A lone tyrosine, in a loop near the start of the chain, is the most distinctive residue of a site on the cell division protein SepF from Corynebacterium glutamicum. The site also takes in a largely nonpolar strand and a helix that mixes small side chains with charged ones.

The target sequence is: MSYQSTIVPVELHSFEDAQVIGGAFRDGDAVVFDMSLLSREEARRIVDFAAGLCFALRGKMQKIDSVTFAVVPELSNISTSELERAARIR

The binder is a 114-residue nanobody, which starts as: QVQLVESGGGLVQAEGSLRLSCLVSGDTFSRALLGWYRQAPGKQREFVARIFRGGSTFYADSVRGRFTISKDNSKKTLYLQMGSLQPEDTAVYYCRLISWGSYWGQGTQVTVSS

Backbone model:
């Protein structure tokens, strides 16, 4: 089966949803995650988790807006506009 | 150790309906992100529908209003109810489980004749 990396949009409801970021990113996908439903404390934990994930897997983290971030594989050619479009998909 | 087995595919006429099932082995079903993807011959695999642990759902624009994703935690089964099927829905349909890892089923063929 042929598979190319995708952009996985995720609306986070609790810190346990961090596993979705990890699973998709380890598989080589970019992940755009919406933290608008999280408390400030949970959002901070998610950002710290995502930063650690990027360090370990050589990814890049991008801020889309105050509640929306993305983690992107190192050598992907995914544009900021593609990430912004994916952020509008829940 | 996690295995996903799709079933329910087949041949159906346009405007018809099918229900796909995906049986998941292992302990991660209830906490995972589950979804359906599809791949037509010669095309890239595309996202169809996603259901989160809490039950919220998410659909590709091309299927919104026609397809319904659901799950049964007690049976560890993911479903895709497909209605108003069109020939462009013809594809191999794959279920996917995302947790700390990402797992794919073997696929089930759906063919929609005009």
């Amino acid at each position: 089966m042929s598979y190319q990396s995708t952009i996985v949009p995720v609306e986070l409801h609790s810190f346990e949803d961090a596993q979705v970021i990890g699973g998709a990113f380890r598989d080589g996908d970019a992940v755009v995650f919406d933290m608008s439903l999280l408390s400030r404390e949970e959002a901070r934990r998610i950002v710290d988790f995502a930063a650690g994930l990027c360090f370990a897997l050589r990814g890049k983290m991008q801020k889309i807006d105050s509640v929306t971030f993305a983690v992107v594989p190192e050598l992907s050619n995914i544009s900021t506009s593609e990430l912004e479009r994916a952020a509008r998909i829940r | 150790q996690v295995q996903l087995v799709e079933s329910g595919g087949g041949l159906v006429q346009a405007e018809g309906s099918l229900r796909l099932s995906c049986l998941v082995s292992g302990d991660t079903f209830s906490r995972a992100l589950l979804g359906w993807y599809r791949q037509a011959p010669g095309k890239q695999r595309e996202f169809v529908a996603r259901i989160f642990r809490g039950g919220s759902t998410f659909y590709a624009d091309s299927v919104r209003g026609r397809f319904t994703i659901s799950k049964d935690n007690s049976k560890k089964t993911l479903y895709l109810q497909m209605g108003s099927l069109q020939p462009e829905d013809t594809a191999v349909y794959y279920c996917r489980l995302i947790s700390w890892g990402s797992y794919w089923g073997q696929g089930t063929q759906v063919t929609v004749s005009s």

Numbering runs sequentially along each chain, not by an antibody scheme. All structures and outcomes here are computed, and none has been checked in the laboratory. Every edit is to the binder, and each design is built on and compared with the best design so far.

Could glycine in place of Arg31, lysine in place of Arg53, lysine in place of Arg96 and threonine in place of Ser99 weaken the interaction with the target?

Unlikely; they are predicted to strengthen it greatly. The starting nanobody cannot be placed reliably on SepF, but this one can. Lys53, in the CDR2 loop, lies against the target's His13 and Asp17 and forms a salt bridge with the latter. Lys96, in CDR3, pairs with the target's Asp27. Gly31 in CDR1 and Thr99 in CDR3 only graze the target's helix around Gln19 and Val20. Two positive charges meeting two aspartates plausibly anchor the binder, but arginine is positive too, and no single edit can take the credit. All four are carried forward.

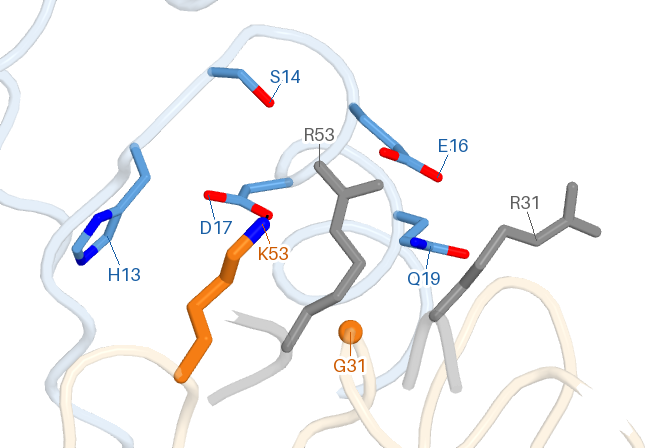
Lysine in place of Arg53 and glycine in place of Arg31, with old side chains gray, new ones orange, and target residues including His13, Asp17 and Gln19 blue. Dashes in these pictures mark polar contacts in a single prediction; only those that persist from model to model count as bonds in the text.

Does the design with methionine in place of Phe58 bind more tightly than the best design so far?

No; predicted binding is weaker. In CDR2, Phe58 rests against the target's Pro9 and Ile89, whereas methionine reaches only Pro9. Other contacts shift too: the binder's Phe52 leaves the target's Asp17 and Val20 for Val8. Phe58 stays.

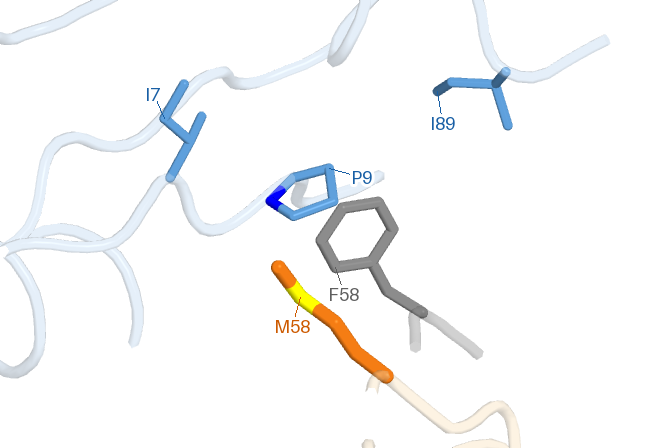
Methionine in place of Phe58, with the target's Ile7, Pro9 and Ile89.

What is the expected effect of valine in place of Arg50, asparagine in place of Phe52, arginine in place of Lys96 and leucine in place of Trp100?

They are expected to diminish binding sharply, and are dropped. Beforehand, Arg50 hydrogen-bonds to the target's Thr6, Phe52 covers its Val10, Asp17 and Val20, Lys96 pairs with its Asp27, and Trp100 lies on its Ala18, Gln19 and Phe49. Afterward, no dependable complex emerges. Removing two aromatic side chains probably costs much packing, though the blame cannot be divided.

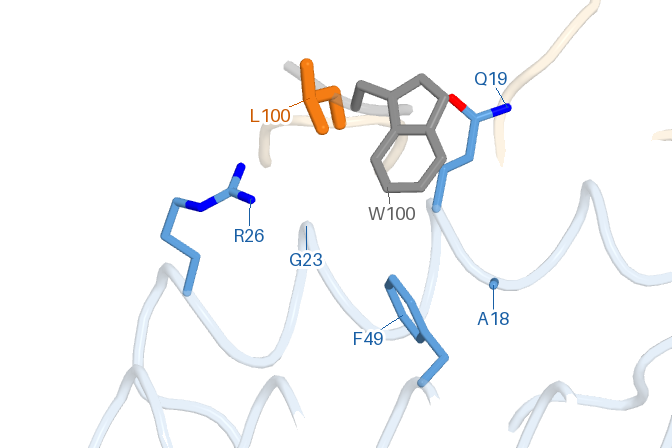
Leucine in place of Trp100, with the target's Ala18, Gln19, Arg26 and Phe49.

Is proline in place of Leu33 beneficial, detrimental or neutral?

Strongly detrimental, by prediction. Leu33, in CDR1, makes a nonpolar contact with the target's Val20, and with proline the binder's placement becomes uncertain. Proline has less reach and restricts the backbone, so it may both lose the contact and distort the loop. Leu33 is retained.

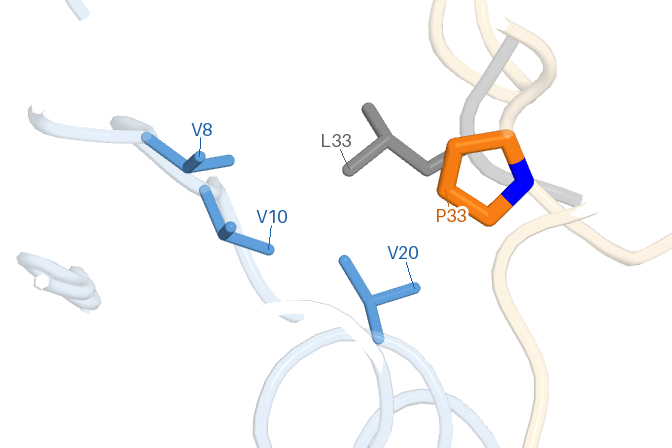
Proline in place of Leu33, with the target's Val8, Val10 and Val20.

True or false: asparagine in place of Ser56 would boost affinity for the target?

True; predicted affinity goes up. Serine at this CDR2 position has no lasting target contact, and asparagine just brushes the target's Glu11. Elsewhere, the binder's Gln44 and Lys96 gain contacts with the target's tyrosine, Tyr3, and the binder's Trp104 meets the target's Met1. The gain may come from a subtly different seating, since the local contact explains little. Asn56 is carried forward.

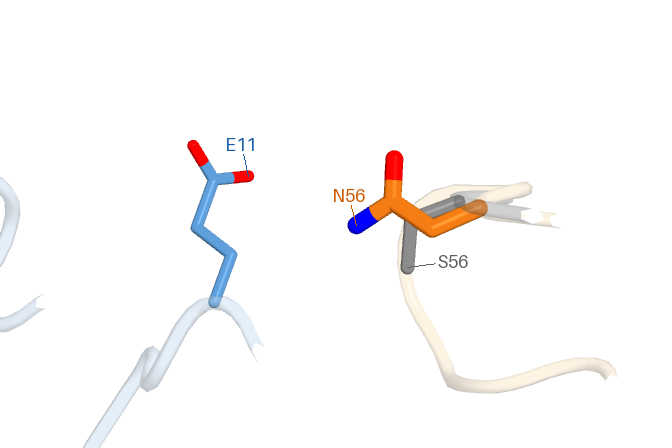
Asparagine in place of Ser56, with the target's Glu11.

Suppose the binder has glutamate in place of Leu33, glycine in place of Arg50, tyrosine in place of Phe58 and phenylalanine in place of Ile98. What happens to binding?

It is predicted to weaken greatly, leaving no credible complex. Glutamate brings a charge to where leucine meets the target's Val20, and glycine removes the side chain that reaches its Thr6 and Val8. Tyrosine adds a hydroxyl near the target's Pro9, and phenylalanine adds bulk by its Gly23 and Ala24. Any of these could contribute, and none is kept.

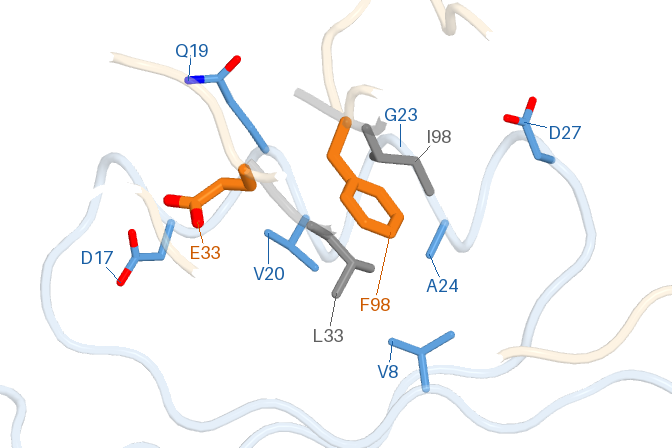
Phenylalanine in place of Ile98 and glutamate in place of Leu33, with the target's Val20, Gly23 and Ala24.

Could arginine in place of Phe58 weaken the interaction?

Yes, the modelled interaction is far weaker. Arginine lies along the target's Arg90 and hydrogen-bonds to the backbone there and at Ile89, but gives up the ring's packing against Pro9 and Ile89. Hydrogen bonds at a chain's end, in competition with water, may be worth little. The edit is discarded.

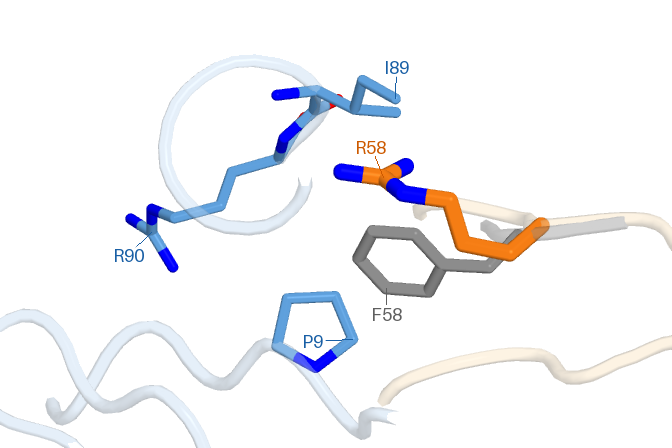
Arginine in place of Phe58, with the target's Pro9, Ile89 and Arg90.

With only phenylalanine in place of Ile98, does the nanobody bind more tightly?

No; predicted binding is much weaker. Ile98, in CDR3, sits on the target's Gly23 and Ala24, whose small size lets it come close to the helix. With phenylalanine the binder finds no clear position, perhaps because the ring does not fit so close an approach. Ile98 stays.

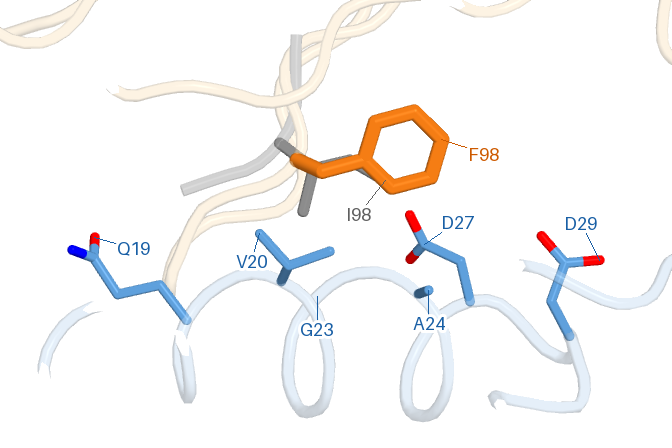
Phenylalanine in place of Ile98, with the target's Val20, Gly23, Ala24 and Asp27.

In brief, what should asparagine in place of Phe58 do to binding?

It is expected to have essentially no effect. Asparagine keeps contact with the target's Pro9 and loses Ile89, as methionine does, yet escapes the penalty. A new hydrogen bond from the binder's Ser102 to the target's Arg26 may compensate. A ring is evidently not essential here, but with nothing gained, Phe58 remains.

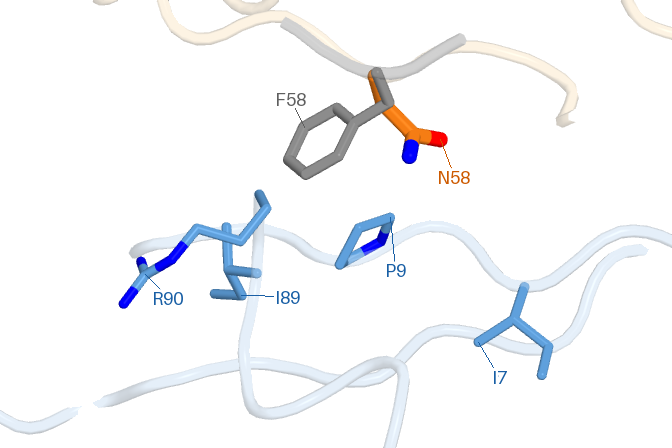
Asparagine in place of Phe58, with the target's Ile7, Pro9 and Ile89.

Which word fits serine in place of Ala32, phenylalanine in place of Leu33, leucine in place of Phe52 and glutamine in place of Phe58: beneficial, detrimental or neutral?

Detrimental, with a large predicted loss. Ser32 loses alanine's faint touch on the target's Val20, while Phe33 spreads onto the target's Val8 and Val10. Gln58 trades the target's Ile89 for a hydrogen bond to its Ile7 backbone. Leu52 meets only the target's Pro9, abandoning Val10, Asp17 and Val20. The new contacts apparently do not repay the lost ones, and the design is set aside.

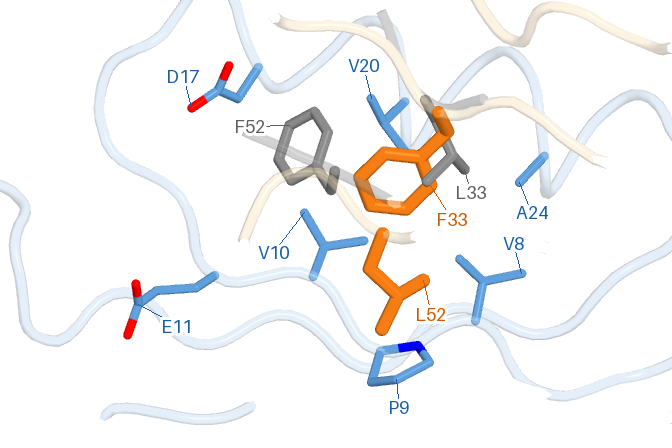
Phenylalanine in place of Leu33 and leucine in place of Phe52, with the target's Val8, Pro9, Val10 and Val20.

True or false: leucine in place of Ile98 would raise affinity?

False; computed affinity falls steeply. Leucine touches the same target residues, Gly23 and Ala24, so those contacts do not explain the result. Further off, the binder's Gln44, Arg45 and Phe52 lose the target's Tyr3, Met1 and Asp17, respectively. Together with the phenylalanine result, this suggests that isoleucine's exact shape helps seat the binder, and it is kept.

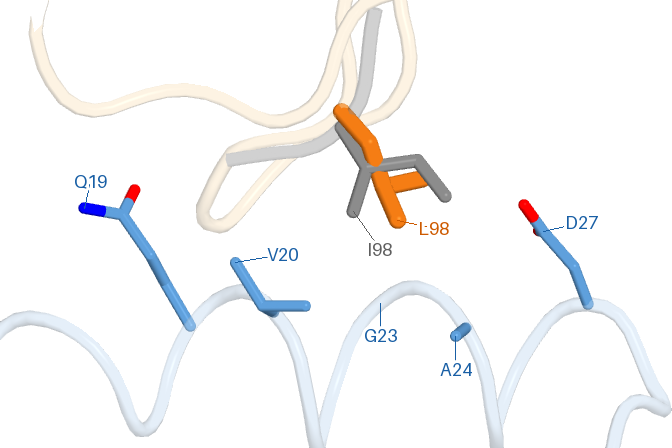
Leucine in place of Ile98, with the target's Val20, Gly23 and Ala24.

Suppose a design has isoleucine in place of Phe52, glutamate in place of Gly54, glutamine in place of Thr99 and asparagine in place of Ser102. How does it fare?

Its predicted binding is far weaker, and its placement is unresolved. The edits remove the ring over the target's Val10 and Val20, put a negative charge by its His13, enlarge a side chain that skims its helix, and alter a hydrogen-bond partner of its Asp27. Their effects cannot be separated here, and all are dropped.

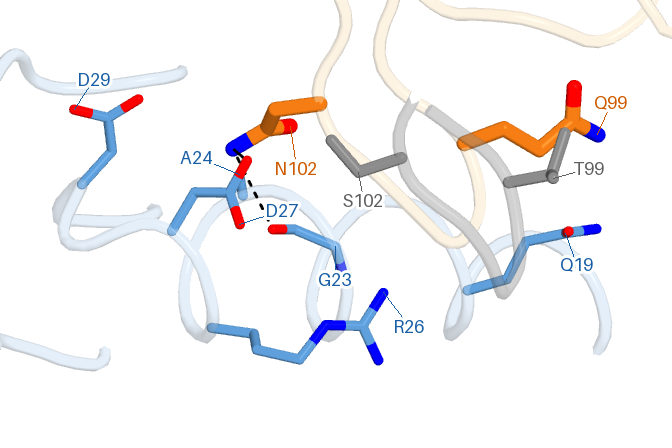
Asparagine in place of Ser102 and glutamine in place of Thr99, with the target's Gln19, Gly23, Arg26 and Asp27.

Could asparagine in place of Ser102, by itself, weaken the interaction?

Yes, it is predicted to weaken it severely. Ser102, in CDR3, hydrogen-bonds to the target's Asp27, and this one edit suffices to leave no reliable complex. Asparagine can also donate hydrogen bonds, but its larger amide may not fit where a small hydroxyl does. Ser102 stays.

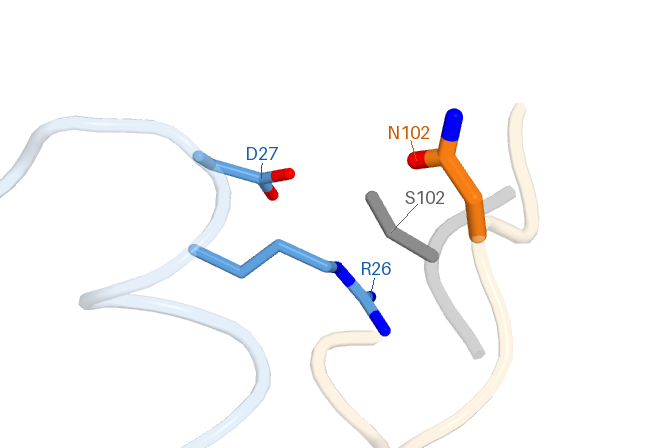
Asparagine in place of Ser102, with the target's Arg26 and Asp27.

Is binding tighter with arginine in place of Gly31, tyrosine in place of Phe52, arginine in place of Lys53 and asparagine in place of Thr99?

No; modelled binding is much weaker. Locally the edits look attractive: Arg31 gains a salt bridge to the target's Glu16, Tyr52 hydrogen-bonds to its Asp17, Arg53 keeps the bridge to that aspartate, and Asn99 rests on its Gln19. However, the binder's Gln44 and Lys96 lose the target's Tyr3, and Arg45 loses its Met1. A looser hold on that loop may outweigh the gains. The edits are not kept.

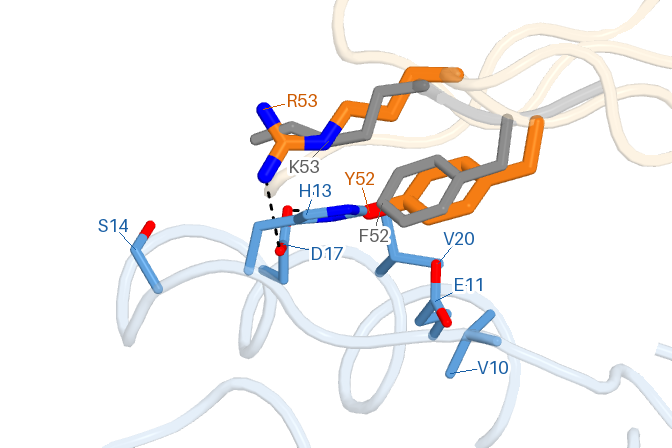
Tyrosine in place of Phe52 and arginine in place of Lys53, with the target's Val10, His13, Asp17 and Val20.

What effect is expected from asparagine in place of Phe52 alone?

It is expected to diminish binding. The CDR2 ring spans the target's Val10, Asp17 and Val20, whereas asparagine holds no persistent contact, and the binder's Lys53 also slips off the target's His13. A short polar side chain seems unable to cover the two valines, so Phe52 is retained.

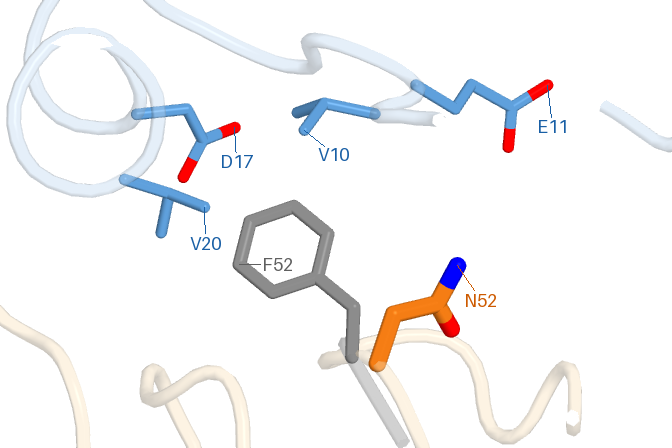
Asparagine in place of Phe52, with the target's Val10, Asp17 and Val20.

Beneficial, detrimental or neutral: which describes serine in place of Trp100?

Detrimental, and heavily so in the prediction. Trp100, in CDR3, presses against the target's Ala18, Gln19 and Phe49, with hydrogen bonds involving backbone atoms to its Gln19 and Arg26. With serine, no convincing complex forms, probably because so small a residue cannot replace the broad indole surface. Trp100 stays.

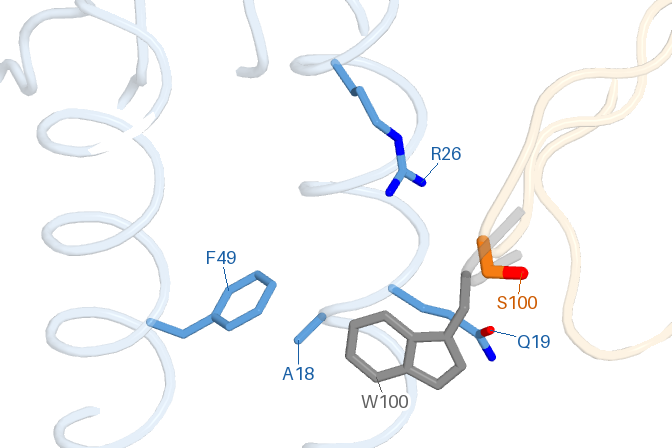
Serine in place of Trp100, with the target's Ala18, Gln19, Arg26 and Phe49.

True or false: arginine in place of Asn56, leucine in place of Phe58, asparagine in place of Lys96 and methionine in place of Ile98 would boost affinity?

False; predicted affinity drops greatly, and the binder has no settled position. Neutral asparagine cannot reproduce lysine's salt bridge to the target's Asp27, and methionine changes the shape facing its Gly23 and Ala24. Both are plausible causes, but the CDR2 edits near the target's Glu11 and Pro9 may matter too. None is carried forward.

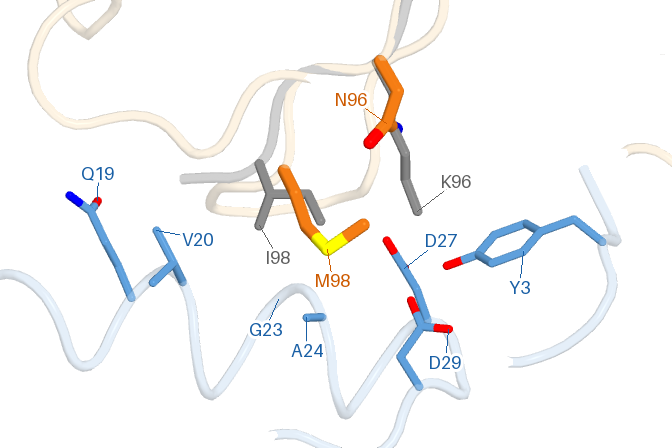
Methionine in place of Ile98 and asparagine in place of Lys96, laid onto the earlier design's pose, with the target's Tyr3, Gly23, Ala24 and Asp27.

Suppose tyrosine is introduced in place of Lys53. What becomes of binding?

It is predicted to weaken sharply. Lysine lies against the target's His13 and pairs with its Asp17, while the tyrosine design cannot be placed with confidence. Lost charge, added bulk or both may be responsible. Lys53 remains.

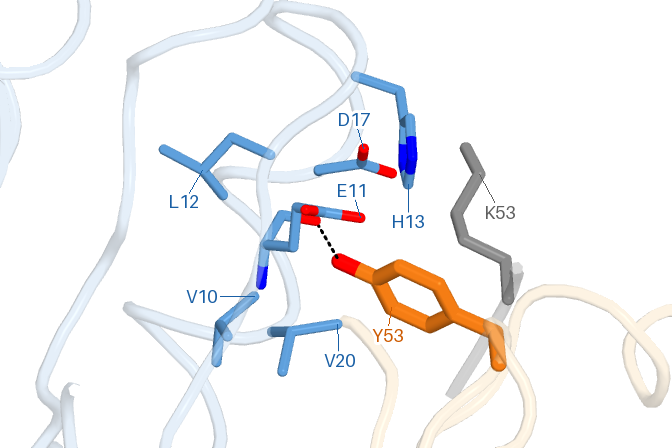
Tyrosine in place of Lys53, with the target's Glu11, His13 and Asp17.

Could valine in place of Phe58 weaken the interaction?

Yes, the predicted loss is large, and the edit is dropped. Valine reaches the target's Pro9 but not Ile89, and the binder's Phe52 comes away from the target's Asp17 and Val20. The tolerated asparagine shares these losses, so they do not explain why valine fares so much worse.

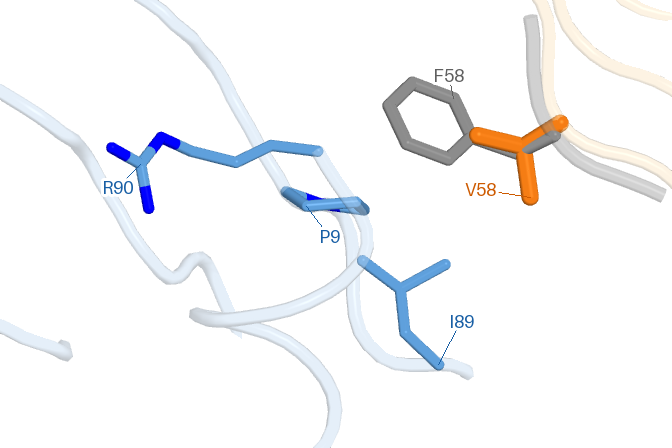
Valine in place of Phe58, with the target's Pro9, Ile89 and Arg90.

The best design overall has glycine in place of Arg31, lysine in place of both Arg53 and Arg96, asparagine in place of Ser56 and threonine in place of Ser99. It is predicted to bind far better than the start, through a confidently modelled interface.

Its sequence is: QVQLVESGGGLVQAEGSLRLSCLVSGDTFSGALLGWYRQAPGKQREFVARIFKGGNTFYADSVRGRFTISKDNSKKTLYLQMGSLQPEDTAVYYCKLITWGSYWGQGTQVTVSS

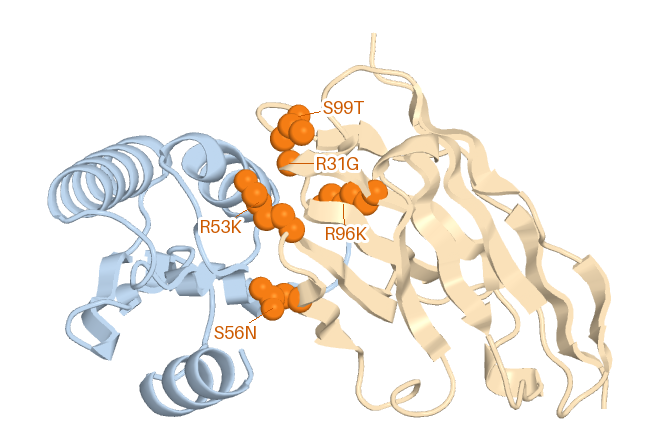
The whole final complex, with the target pale blue, the binder pale orange and the side chains that differ from the start as orange spheres.

Against SepF, the predictions favor a binder that meets both aspartates on the helix: Lys53 for the target's Asp17, and Lys96 with the small hydroxyl of Ser102 for its Asp27. Along that helix they favor closely fitted nonpolar side chains, with Leu33 and the Phe52 ring on the target's Val20, Ile98 on its Gly23 and Ala24, and the large Trp100 reaching its Phe49.

At the target's strand, they favor the binder's Arg50, Asn56 and Phe58, with asparagine the only tolerated replacement for Phe58 among those tried alone. The binder's framework residues Tyr37, Gln44, Arg45 and Trp104 complete the interface around the target's Tyr3.

The predictions argue against proline at binder position 33, small polar residues at 52 or 100, tyrosine at 53, and methionine, arginine or valine at 58. Even mild-looking edits, such as leucine at 98 or asparagine at 102, carry large predicted costs, and an extra hydrogen bond or salt bridge is no assurance of improvement when contacts elsewhere are lost.